# Reading a minibinder interface on a PIN domain protein

The target is a PIN domain-containing protein from Phyllobacteriaceae, possibly one domain of it: MPLAVDTNVLARALVDDGSEQAAESRRCMIANEIYVPDSVLLETEWVLRSRLKLSREEINALFAGLLSVPSTTFENKRRMADVVVAHKEGLDFADALHLHSAKGCDAMLTYDEEFIRRSRKIAGATPVRKP

The starting design is a minibinder of 73 residues: MDDFDDFDNFDDFERRVRSSTPRERIENIMEFLTKAIISALEYLRTGNPKAREAFISSLIFALFGLNSLKRML

The binder's three helices cover a mostly helical site. Helix 1 meets target R12, V47, R51 and L52. Helix 2 runs past the target's V15–S19 loop toward R27 and I30. Helix 3 lies on a largely nonpolar surface that includes target L14, I30, L62 and V69.

Nothing here has been measured: all structures and effects on binding come from a model. Changes always refer to binder residues.

## Trial 1

What happens when F10L, K35I and R52L are made in the starting design?

Prediction: The combination is predicted to be beneficial.

In helix 1, F10 rests on target T7 and V47, while the smaller leucine keeps only V47. Binder positions 35 and 57 lose contact with target I30, and binder position 52 has no lasting contact as either residue. The contacts do not explain the gain, and no single change can be credited. All three are carried forward as the best design so far.

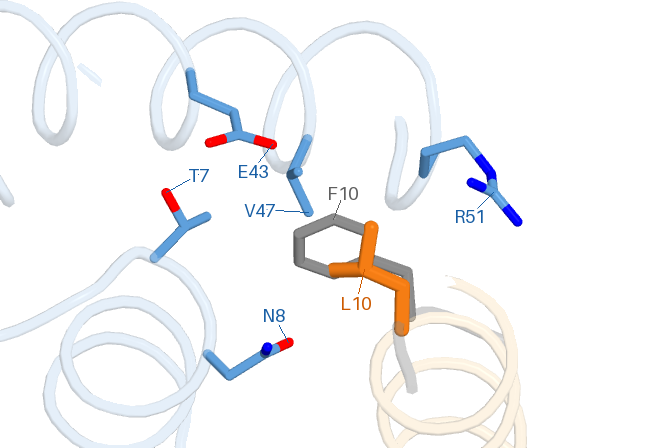
F10L near target T7, V47 and R51, with the old side chain gray, the new one orange and target residues blue. In every panel, a dashed line is a polar contact in that particular model; the text counts only contacts that most of the models share.

## Trial 2

How does the design respond to F13P, E24M and F64L?

Prediction: Predicted binding is reduced, and the binder shifts on the target.

F13 nestles among target A11, R12, V15, D17 and L52. Proline loses all of these and may also distort helix 1. In helix 3, L64 keeps target L62 but gives up L14 and G65, while M24 still touches target G18. Binder E14 also loses its salt bridge to target R51. Removing the two aromatic rings is a likely cause.

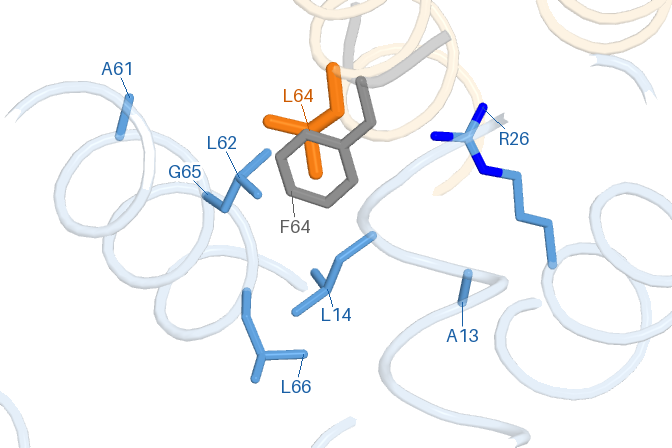
F64L with target L14, L62 and G65.

## Trial 3

What do three tryptophans, E14W, E31W and R71W, do?

Prediction: They bring a large predicted loss.

Each removes a salt bridge: binder E14 to target R51, E31 to target R27, and R71 to target E58. W14 still lies against target R51 and L52, but W31 only grazes R27. W71 adds contact with target V15 and L62 and hydrogen bonds to E58, yet loses the bond to the L52 backbone. Extra bulk seems a poor substitute for paired charges.

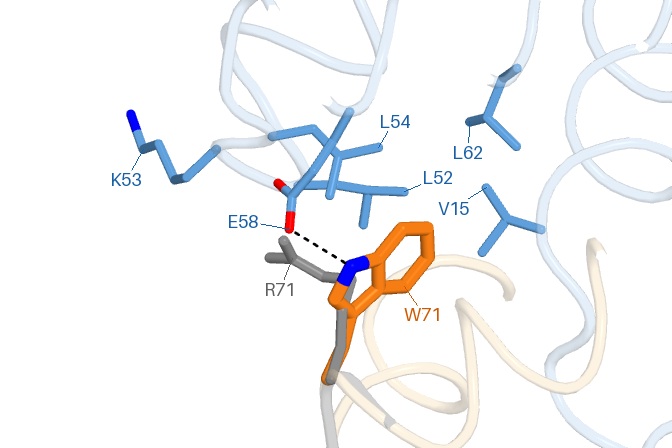
R71W among target V15, L54, E58 and L62.

## Trial 4

Does the pair D11S and S58L alter binding?

Prediction: It is expected to reduce affinity.

Binder D11, in helix 1, pairs with target R51, a charge interaction that serine cannot supply. In helix 3, leucine turns a glancing contact with target I30 into real packing. The lost salt bridge may outweigh that packing, though the leucine could carry a cost of its own.

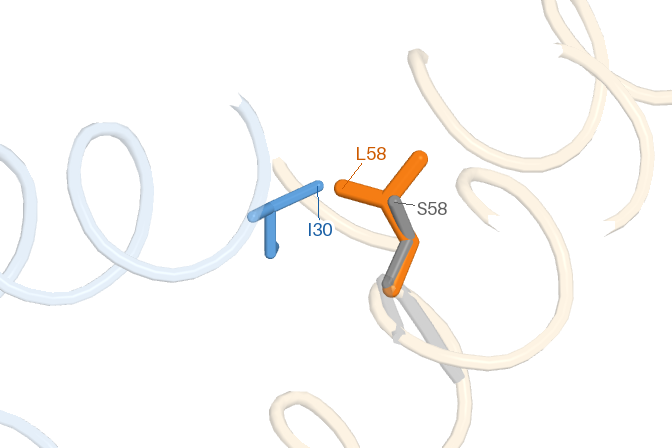
S58L beside target I30.

## Trial 5

What follows from R25L, E31A and F64W?

Prediction: Together they are predicted to be deleterious.

In helix 2, L25 stays against target D16 and D17 but cannot make arginine's hydrogen bond to the D16 backbone. A31 gives up the salt bridge to target R27. W64 keeps phenylalanine's partners and adds target A13 and L66. The lost polar bonds may be responsible, or the larger ring may fit less well.

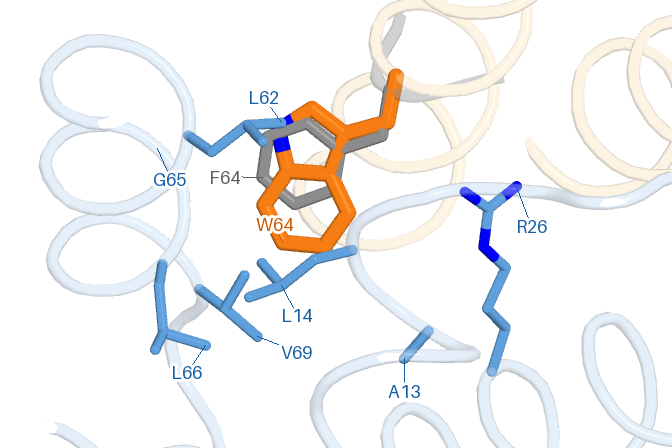
F64W with target A13, L14, L62, G65 and L66.

## Trial 6

How do N9S in helix 1 and N67M in helix 3 fare?

Prediction: Predicted binding is improved.

N9 only brushes target N8 and R12, whereas S9 forms a hydrogen bond to R12 that involves backbone. N67 has no stable partner, but the longer, nonpolar methionine reaches target L62, a residue that binder F64 also touches. Either new contact could account for the gain. Both changes join the best design so far.

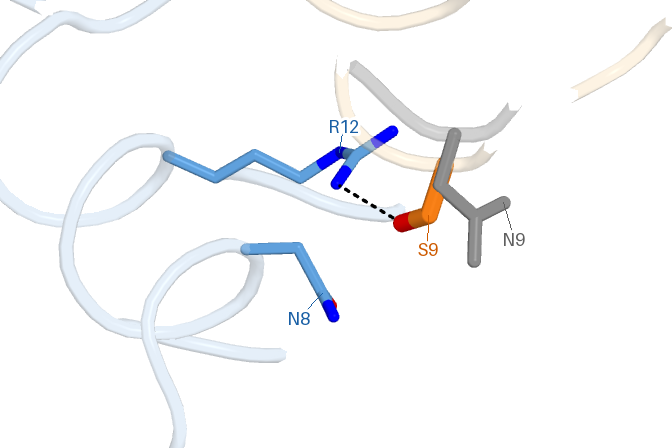
N9S beside target N8 and R12.

## Trial 7

What is the effect of P22A, S57A and L63V?

Prediction: The set is predicted to be neutral, and is not kept.

Binder positions 22 and 63 make no consistent target contact before or after. In helix 3, A57 sits against target I30 just as serine does, which suggests that the hydroxyl adds little there.

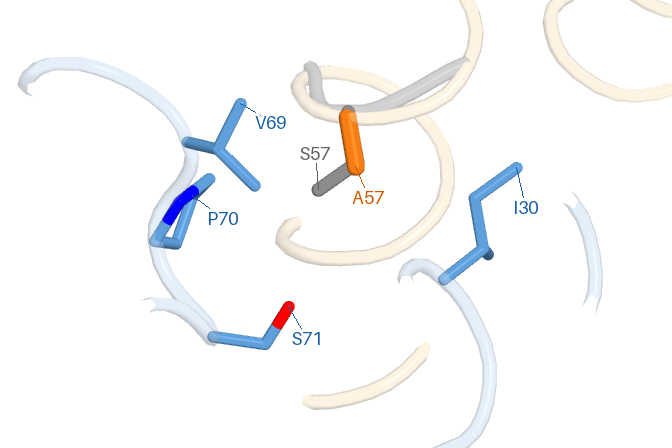
S57A with target I30, V69 and P70.

## Trial 8

What if P22A is paired with D12G?

Prediction: Predicted binding is essentially unchanged, so the best design so far stands.

Glycine removes the salt bridge from binder D12 to target R12, and A22 again stays clear of the target. This charge pair appears dispensable, perhaps because exposure to water weakens it.

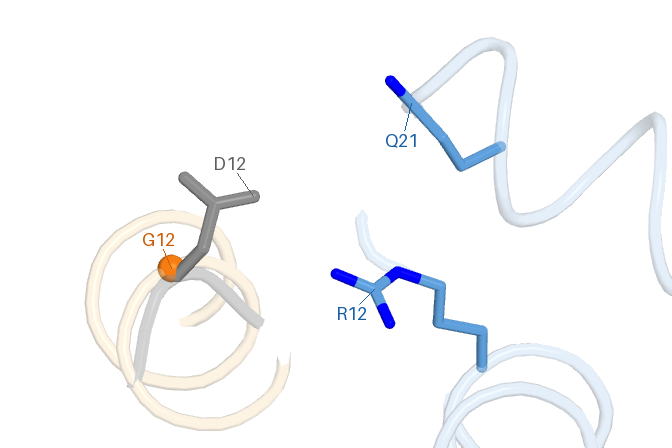
D12G near target R12 and Q21.

## Trial 9

Where do V17I, F64E and K70R take the design?

Prediction: The result is a predicted loss.

In helix 1, I17 adds target V15 to its contacts with D17 and L52. Binder position 70 stays off the interface. E64 retains only target L62, losing L14 and G65. Putting a carboxylate on this nonpolar patch is the likeliest cause, since a charge is costly to strip of water.

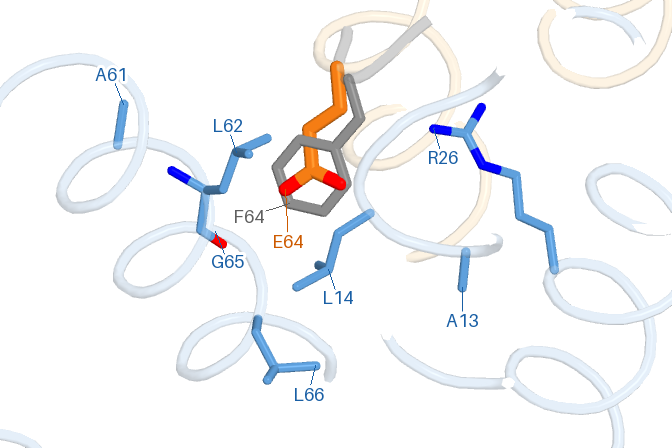
F64E with target L14, L62 and G65.

## Trial 10

What comes of E24N, S57V and I60K?

Prediction: They are expected to reduce affinity sharply.

N24 preserves the contact with target G18, and V57 touches target V69 as well as I30. In helix 3, I60 lies across target G65, S68 and V69. Lysine keeps V69 and hydrogen bonds to target S68, but loses G65. The position probably needs a nonpolar side chain, although crowding by V57 cannot be excluded.

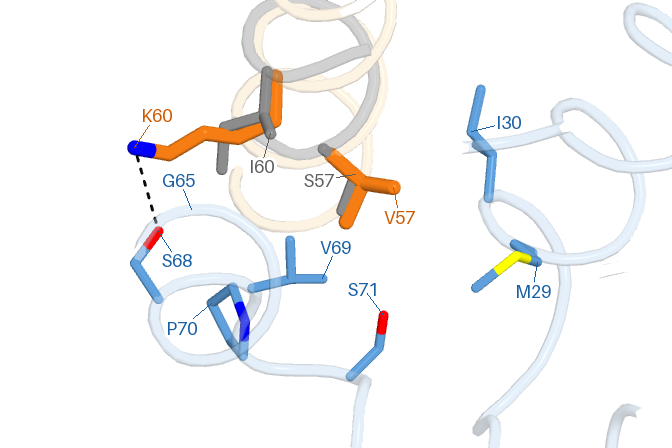
S57V and I60K with target I30, G65, S68 and V69.

## Trial 11

Do I38E and R45K, both in helix 2, make a difference?

Prediction: The pair is predicted to be neutral, and is set aside.

Neither position engages the target, with the old side chain or the new. That probably explains why even an added negative charge is tolerated.

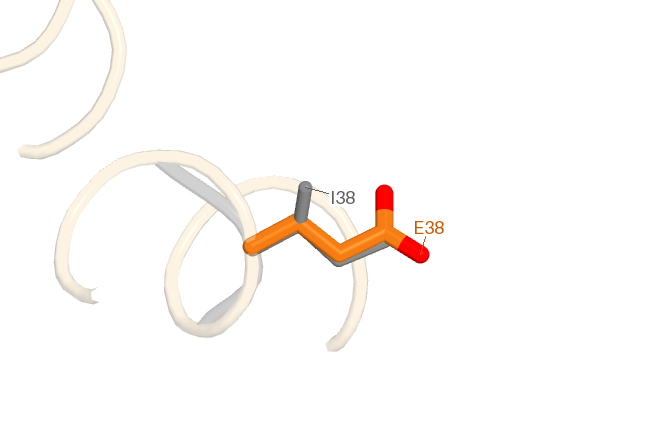
I38E, with no target residue close enough to be drawn.

## Trial 12

How does binding respond to E14M, R16I and F61I?

Prediction: Predicted binding is greatly reduced.

M14 preserves packing on target R51 and L52 but, like tryptophan earlier, forfeits the salt bridge. I16 loses arginine's hydrogen bond to the target D17 backbone and its contact with S19. In helix 3, F61 spans target A13, R26, M29 and I30, whereas isoleucine reaches only R26 and I30. Any of these losses could contribute.

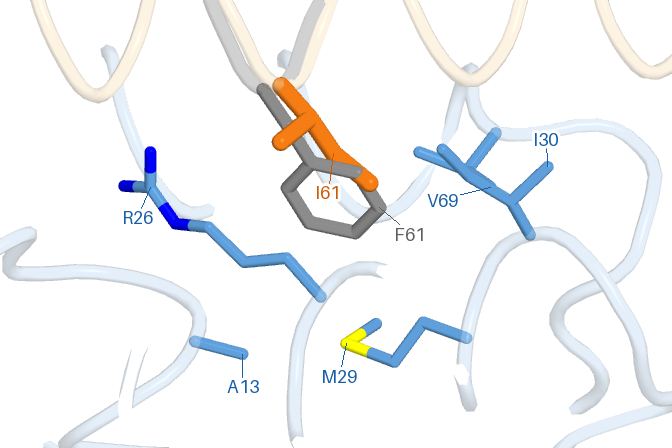
F61I among target A13, R26, M29 and I30.

## Trial 13

What happens with F61P and S68F in helix 3?

Prediction: A large predicted loss comes with a shift in the binder's position.

Proline makes only faint contacts where F61 was well packed, and it may kink the helix. Binder S68 hydrogen bonds to the target D16 backbone, which phenylalanine's ring cannot do, and F68 merely skims target L52. Binder S20, E24 and R25 also lose contacts with the target's D16–G18 stretch.

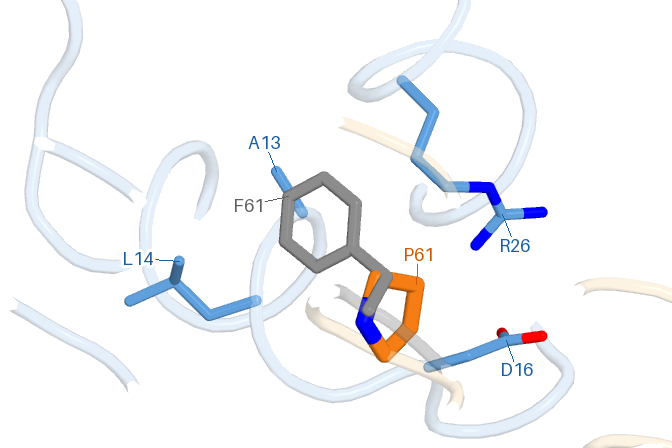
F61P near target A13, L14, D16 and R26, with the old binder laid onto the new pose.

## Trial 14

What do R16E, N28V and A54G do together?

Prediction: They are predicted to be strongly deleterious.

Binder E16 gains a salt bridge to target R12, but loses the backbone bond to target D17 and brings a like charge close to that aspartate. In helix 2, V28 still packs on target D16 and G18 but lacks asparagine's hydrogen bonds to D16 and the S19 backbone. G54 loses a marginal contact with target I30. The acidic loop seems to call for hydrogen bond donors.

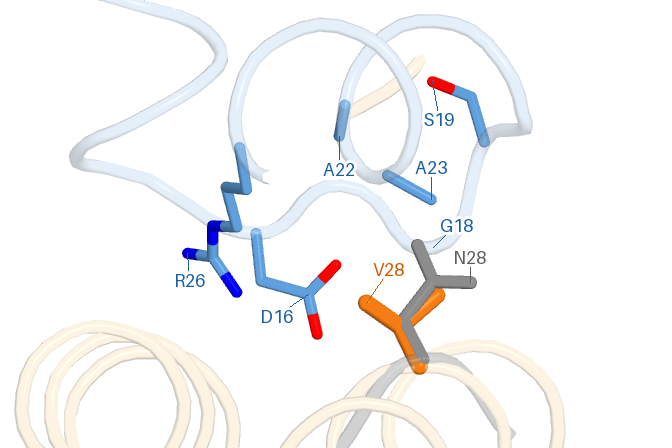
N28V with target D16, G18 and S19.

## Trial 15

What is the outcome of D2S and R23E?

Prediction: Predicted binding stays about the same, and neither change is retained.

Binder position 2 is in the N-terminal loop and position 23 is in helix 2. Neither holds a contact with the target before or after, so their charges appear to matter little.

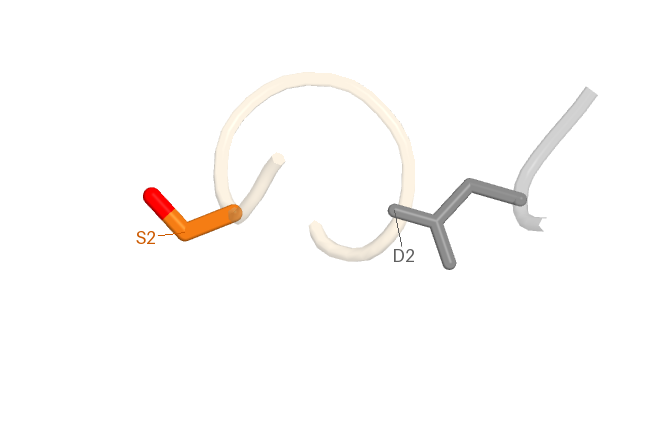
D2S, with the old binder laid onto the new pose and no target residue close enough to be drawn.

## Trial 16

How does helix 3 take S58W, F61Y and S68H?

Prediction: These changes are expected to reduce affinity.

W58 gains packing on target R27 and I30. Y61 picks up target V69 but loses M29 and a backbone hydrogen bond with R26. H68 touches target V15 and gives up serine's bond to the D16 backbone. Binder S20, E24 and N28 lose contacts with the same loop, suggesting that the added bulk disturbs the fit.

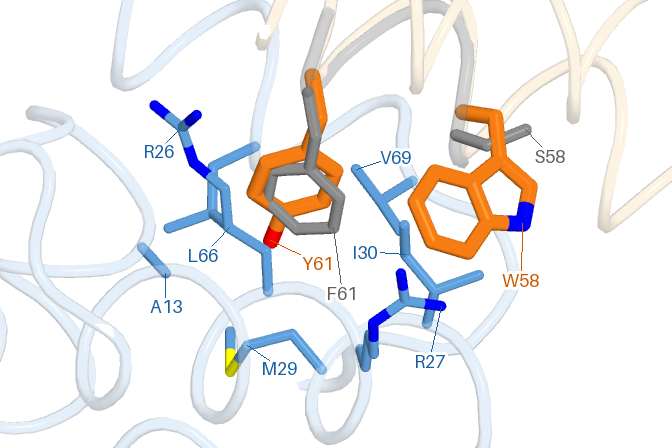
F61Y and S58W with target R26, R27, M29, I30 and V69.

## Trial 17

What results from F32A and A54D?

Prediction: The pair is predicted to be neutral, and is not adopted.

In helix 2, F32 covers target A23, R26, R27 and I30, and alanine loses them all. D54 settles against I30, which A54 hardly reaches. The contacts do not explain why so much lost packing costs so little. Either F32 contributes less than it appears to, or D54 compensates.

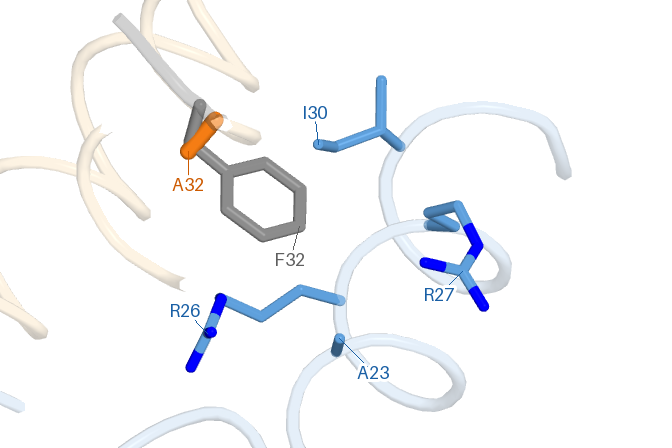
F32A with target A23, R26, R27 and I30.

## The best design and what the target wants

The best design overall comes from trial 6 and carries N9S, F10L, K35I, R52L and N67M: MDDFDDFDSLDDFERRVRSSTPRERIENIMEFLTIAIISALEYLRTGNPKALEAFISSLIFALFGLMSLKRML

It is predicted to bind better than the starting design, and its interface is modelled with confidence.

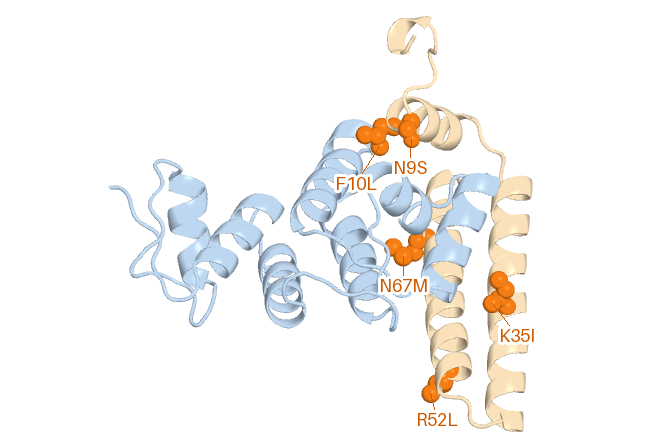
The final complex, with the target pale blue, the binder pale orange and the side chains that differ from the start as orange spheres.

Every trial combines changes, so the role of any one position is an inference. The predictions favor a nonpolar core of binder F13, I60, F61 and F64, with F13 beside target V15 and L52 and the others on the surface formed by target L14, I30, L62 and V69. Methionine at binder position 67 may usefully extend that core, and serine at 9 and leucine at 10 belong to favored combinations.

Around the core, the predictions favor hydrogen bond donors facing the target's D16–S19 loop: binder R16, R25, N28 and a small serine at 68. They also favor acidic binder D11 and E14 against target R51, E31 against target R27, and basic R71 against target E58. Binder positions 2, 12, 22, 23, 38, 45 and 63 appear tolerant, as perhaps does 32.

The predictions disfavor prolines in the contacting helices, charges at binder positions 60 and 64, an acid facing target D17, bulky residues at binder positions 58 and 68, and trading the favored polar interactions for extra packing.